A tyrosine on a β-strand, flanked by small residues and a glutamate, marks this site on a DUF4625 domain-containing protein from Bacteroidota. A 68-residue minibinder with two helices lies across these strands and the neighbouring helices and loops. All structures and binding effects described here are computed, and none is measured.

Target: MKNIVWLLVMVIGTLSSCSKMNDTQKPYLNDGDLYYAGAPYNVVVISKVNSVDIQFKKTADPNILKYVIYWNNRANSQDVTPSEDAIEKVTIPNLAKGNYSFELIAVDKSGNKSKVVYAAGIVN

Starting binder: SEAIRILNEIQLFLTRQNSEMQDRLERLEKRPDISPEERREIRRQLEMNKMQAEMDQKVIDAMFAAVQ

The two are predicted to dock like this:
Amino acid sequence: MKNIVWLLVMVIGTLSSCSKMNDTQKPYLNDGDLYYAGAPYNVVVISKVNSVDIQFKKTADPNILKYVIYWNNRANSQDVTPSEDAIEKVTIPNLAKGNYSFELIAVDKSGNKSKVVYAAGIVN
Amino acid sequence: SEAIRILNEIQLFLTRQNSEMQDRLERLEKRPDISPEERREIRRQLEMNKMQAEMDQKVIDAMFAAVQ
């Protein structure tokens, strides 16, 4: 328990170093006019040896062209072509053992993106 | 364990902050009225955001290792 408190303090300390960056960007932050495609939901990350399976429910939006899954802070990605199933199931292969955060978006036929859906998982 | 759950939540929070900043900066870079000076400043901030994400991940990895 007390180790968790120290970990939180360390994380908060590193986050404080970015506050000045936000002030310089303040006049540019306006996304109220953006159109967003429908987002996937109910994301589940299933741990496997050297891989994960990711399951999610598709948006009802009929104009979705694909889904994109990112990991390693968007250094890696995998496209998912929608199936006829309401729940998509996809494997992300060739992952080293560790802890991962995944970012999921939908992309529609006009190129609009959904808001990002985040999920964490463990690779064994 | 509860420590792993909390670290996962922190990892997701940091990822979200980084990704939202990335998206905002990329939208600003694509504005047609952006000056060369403004574009250079935005690219500098994109590089700093990338460096911050890499540092954040190293800290998170160390914390997961320490909890194991």

The binder's first helix lays L12, T15 and R16 against that tyrosine, the target's Y118. Further along, binder D23 and R27 form salt bridges with target R74 and D31. Each variant is made from the baseline, the best design so far, and compared with it.

Binding with N18->R and D56->R is predicted to improve. The old N18 only grazes target N73, whereas the longer arginine hydrogen-bonds to it and forms a salt bridge with target E103, despite the like charge of target R74 nearby. Position 56, in the second helix, has no steady contact before or after. The contacts point to R18, but neither mutation is tested alone. Both enter the baseline.

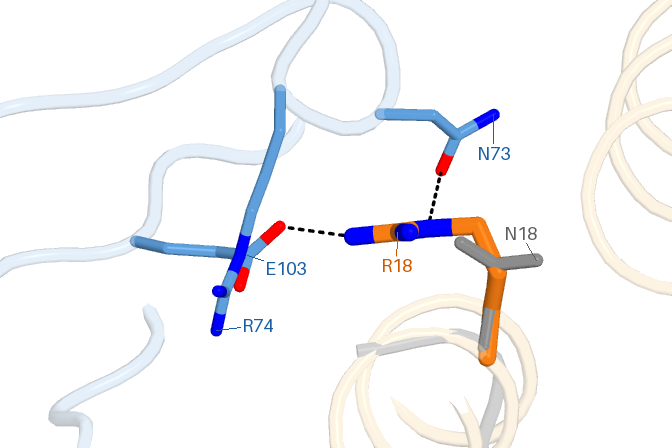
N18->R near target N73, R74 and E103, with the old side chain gray, the new one orange and target residues blue. Each close-up shows one of several predicted models, with close polar atoms joined by dashes; the discussion ignores those that don't recur across predictions.

Introducing S19->A and L28->W sharply lowers predicted affinity, leaving no reliable pose. Alanine lacks the hydroxyl that bonds to target E103, and tryptophan adds bulk where leucine just brushes target Q25 and L29. Either first-helix mutation could be responsible.

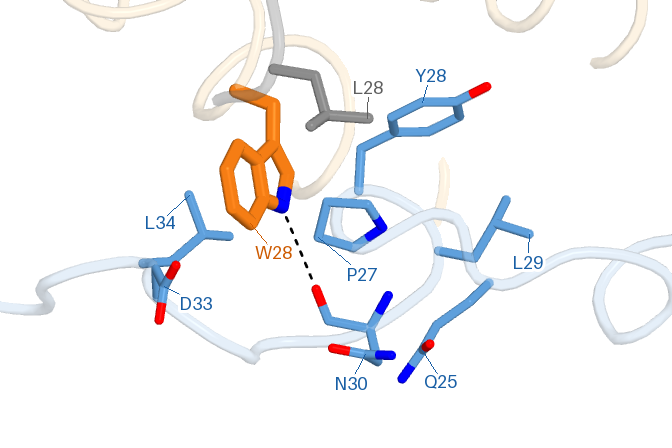
L28->W beside target Q25, Y28 and L29.

After L14->Y, E54->Q and D61->Y, the binder is expected to show a large loss in affinity, and it cannot be placed confidently. Its L14 lightly touches target L15, while E54 and D61 have no steady partners, so lost contacts explain little.

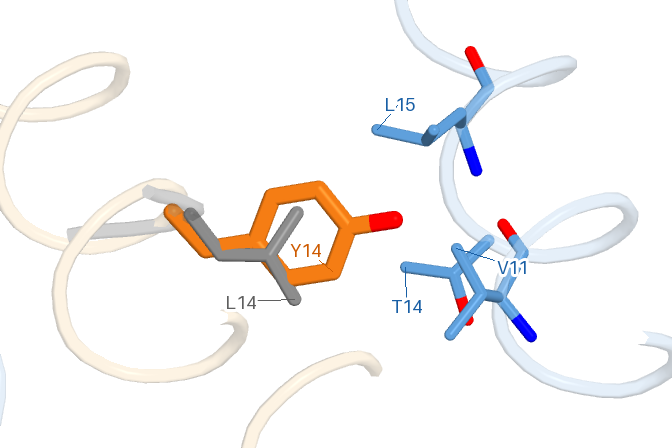
L14->Y laid onto the earlier pose, near target V11, T14 and L15.

Modelled binding with E54->Q alone holds. Neither side chain engages the target steadily, although the pose shifts and binder M21 and N49 leave target M21. This mutation is not kept, and it seems an unlikely cause of the preceding loss.

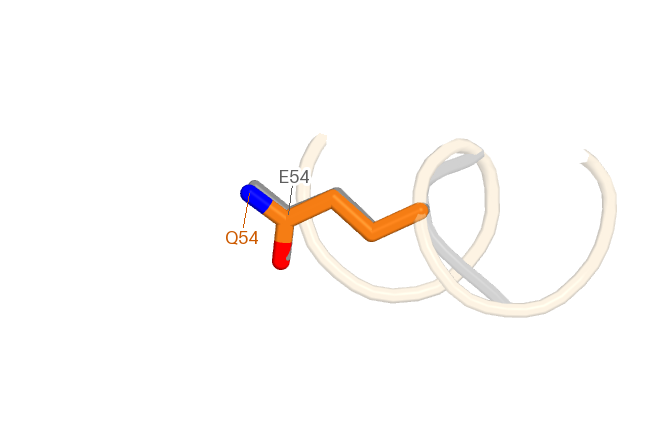
E54->Q with the old binder laid onto the new pose and no target residue close enough to draw.

Introducing L14->Y, D61->Y and F64->L greatly lowers computed affinity, again without a credible pose. The replaced F64 rests on target N99, but suspicion falls on the tyrosines shared with the earlier triple variant. A ring at position 14 may crowd the target's helix, though D61->Y cannot be excluded.

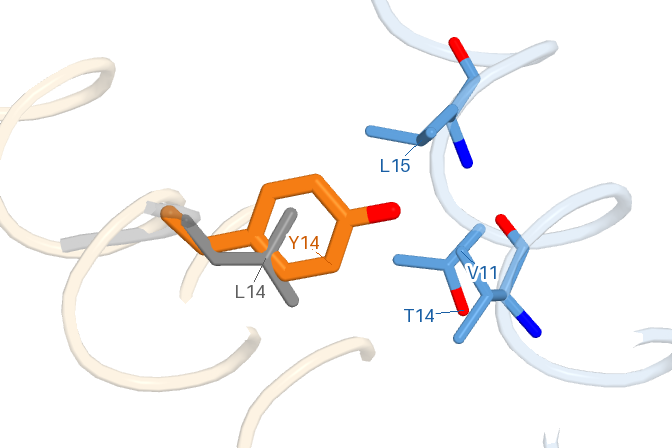
L14->Y superposed on the earlier pose, beside target V11, T14 and L15.

After I4->T, N8->Q and F64->L, the binder shows a predicted gain over the baseline. Glutamine, one carbon longer than asparagine, keeps the contact with target A120 and adds a hydrogen bond to target N99. Binder L64 also packs against N99, while position 4 has no steady contact.

The pose shifts too: binder R18 gives up its salt bridge and now bonds to the backbone of target N73, and binder R31 and I42 engage target Y28. The mutations share the credit and all carry forward.

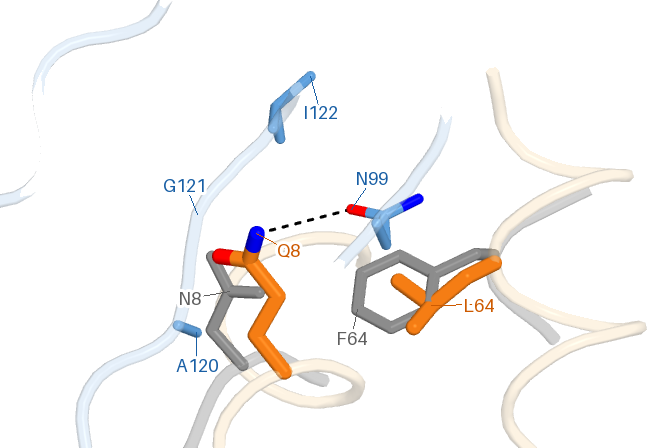
N8->Q and F64->L near target N99, A120 and I122.

Binding with T15->V is computed to improve. Valine has nearly threonine's shape, with a methyl replacing the hydroxyl. It gives up the hydrogen bond to target S101 but still packs against S101, E103 and Y118, and binder L46 gains contact with target L29. The hydroxyl's bond probably does not repay the cost of taking it out of water. V15 joins the baseline.

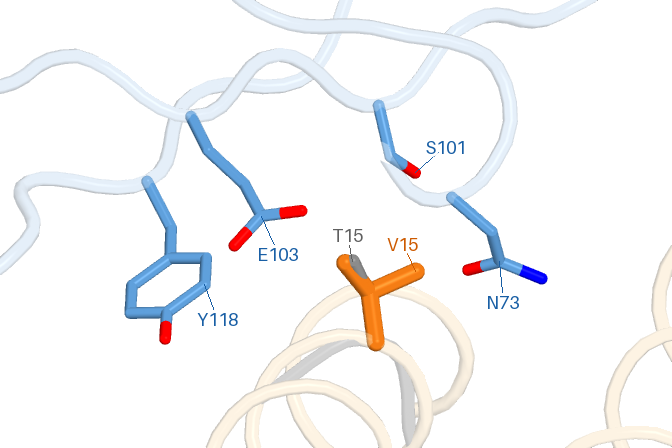
T15->V against target S101, E103 and Y118.

Introducing Q8->T, V15->Q and R27->V cuts predicted affinity steeply, and no dependable pose emerges. Threonine is probably too short to reach target N99, glutamine puts a longer polar group in valine's place, and valine at 27 cannot form a salt bridge with target D31. Their separate costs are unknown.

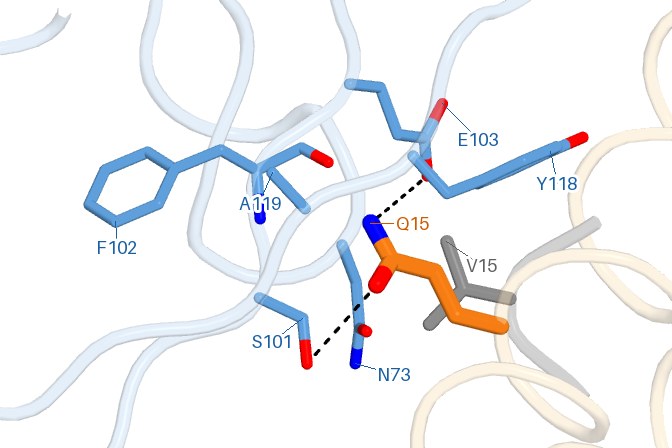
V15->Q among target N73, S101, E103 and Y118.

After R56->F, the binder is expected to show a large loss relative to the baseline. Arginine only skims target T14 and C18, and phenylalanine finds no steady partner. Yet the pose moves, and binder Q8, V15 and R18 lose contacts with target N99, S101 and N73, respectively. Arginine's charge or flexibility may matter, although its direct contacts do not explain so large an effect.

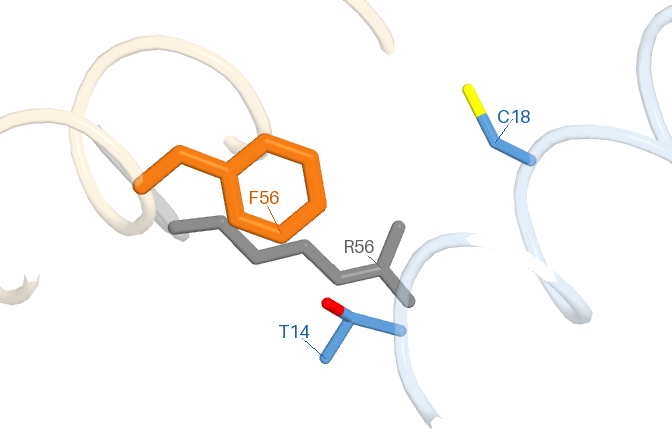
R56->F near target T14 and C18.

Modelled binding with F13->Y and R27->K worsens greatly. In a shifted pose, tyrosine loses phenylalanine's contact with target L15, and lysine loses arginine's hold on target D31 and L34. Binder L12 and V15 also leave target S101. Preserving a ring and a charge is apparently not enough, though either mutation could be the cause.

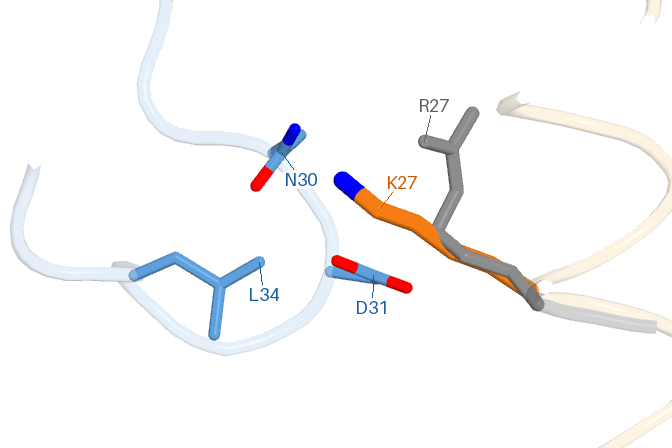
R27->K near target N30, D31 and L34, with the old binder laid onto the new pose.

Introducing V15->E, R56->L and Q57->T strongly lowers computed affinity and leaves the pose unresolved. Glutamate would face the like charge of target E103, leucine removes the positive charge at 56, and threonine may fall short of glutamine's hydrogen-bond partner, target N73. Any of these could contribute.

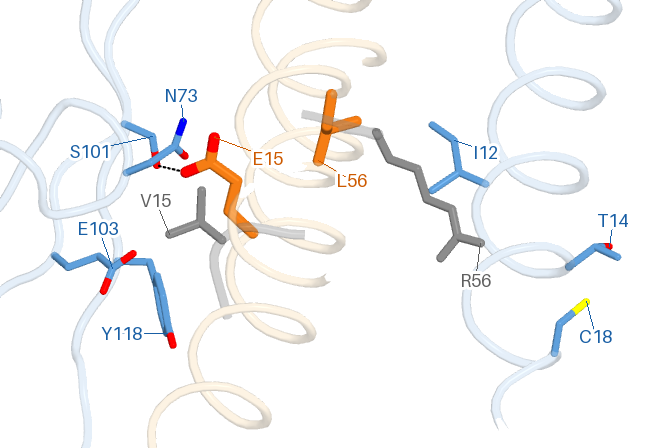
V15->E and R56->L near target T14, C18, E103 and Y118.

After R56->K, the binder shows predicted parity with the baseline. Lysine goes beyond arginine's glancing contact, bonding to the backbone of target T14 and packing against T14 and L15, while binder L14 loses target L15. Set beside phenylalanine, this suggests that a flexible, positive side chain suits the position. The baseline keeps R56.

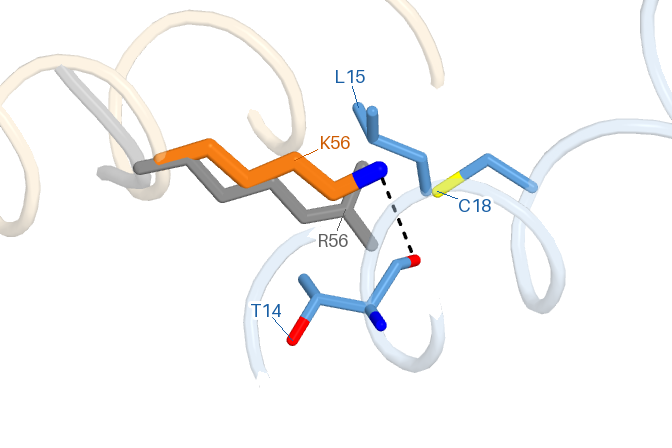
R56->K beside target T14, L15 and C18.

Binding with I42->V is expected to hold. The smaller side chain still packs against target Q25 and Y28, so isoleucine's extra carbon appears dispensable in this part of the second helix. I42 stays.

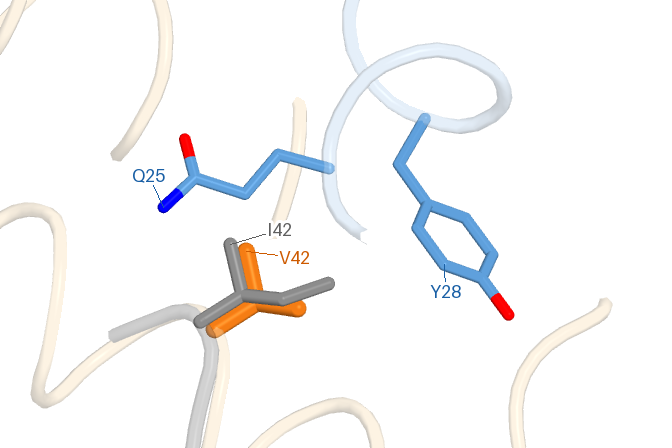
I42->V against target Q25 and Y28.

Introducing Q8->E, F13->Y and R18->V markedly lowers predicted affinity. Glutamate lacks glutamine's hydrogen-bond donor and only grazes target N99 and I122. Valine still touches target N73 but loses arginine's bond to its backbone. Tyrosine keeps the contact with target L15 this time, so the lost hydrogen bonds are plausible causes, even though binder S19 and Q68 gain others.

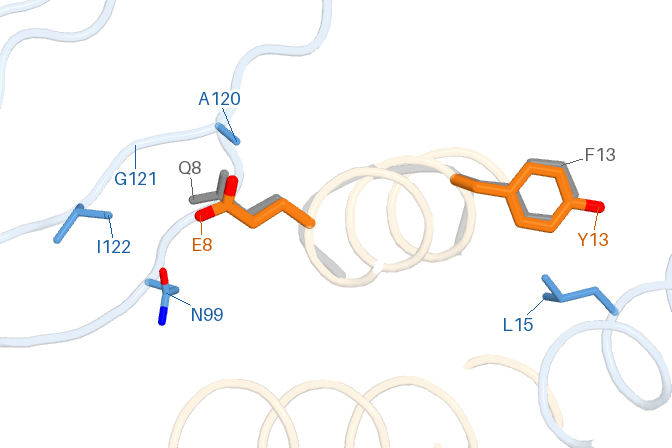
Q8->E and F13->Y near target L15, N99, A120 and I122.

After V15->P, the binder shows a large computed loss, with no trustworthy pose. Proline has no backbone amide hydrogen and probably distorts the first helix just where it meets target S101, E103 and Y118.

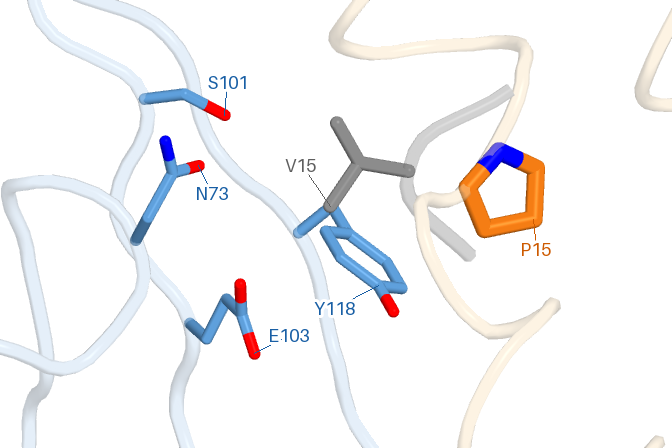
V15->P beside target S101, E103 and Y118.

Binding with R24->K and R56->E is predicted to worsen substantially. Lysine retains only a trace of arginine's contact with target L29, and glutamate finds no steady partner. The pose shifts, separating binder Q8 from target N99 and binder L12 from target S101. This fits a preference for positive charge at 56, but R24->K may contribute.

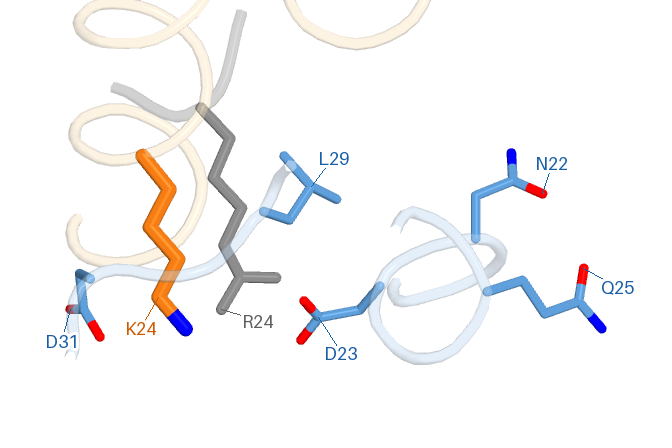
R24->K near target Q25, L29 and D31.

The best design combines I4->T, N8->Q, T15->V, N18->R, D56->R and F64->L. Its interface is confidently modelled, and it is predicted to bind far better than the start.

Final binder: SEATRILQEIQLFLVRQRSEMQDRLERLEKRPDISPEERREIRRQLEMNKMQAEMRQKVIDAMLAAVQ

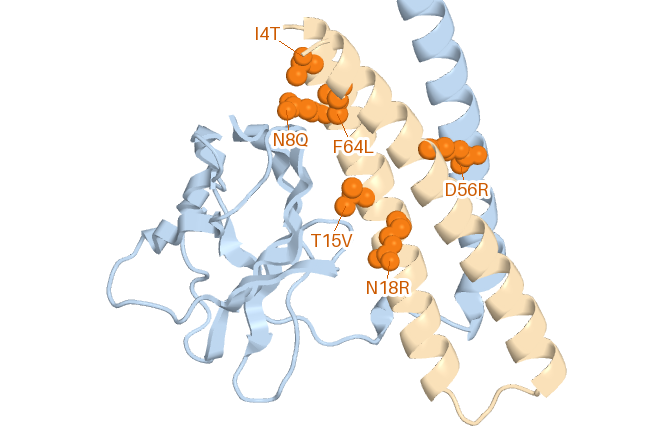
The final complex, with the target pale blue, the binder pale orange and side chains that differ from the start as orange spheres.

The predictions favor an unbroken first helix that presents nonpolar L12 and V15 to the target's strands around S101 and Y118. The clearest evidence is at binder position 15, where a small hydrophobic side chain beats a hydrogen-bonding one of similar shape. Around this centre, the favored design pairs polar binder groups with target partners: Q8 with N99, R18 and Q57 with N73, S19 with E103, D23 with R74, and R27 with D31. Binder F13 covers target L15, and binder R24 rests on target L29. These roles are inferred from contacts and combined mutations.

In the binder's second helix, the predictions favor arginine or lysine at 56, and accept isoleucine or valine at 42 and glutamate or glutamine at 54. They argue against proline at 15 and phenylalanine at 56. Less certainly, they discourage long polar side chains at 15, acids at 8 or 56, the tyrosine pair at 14 and 61, and shortening the arginines that reach the target's loops.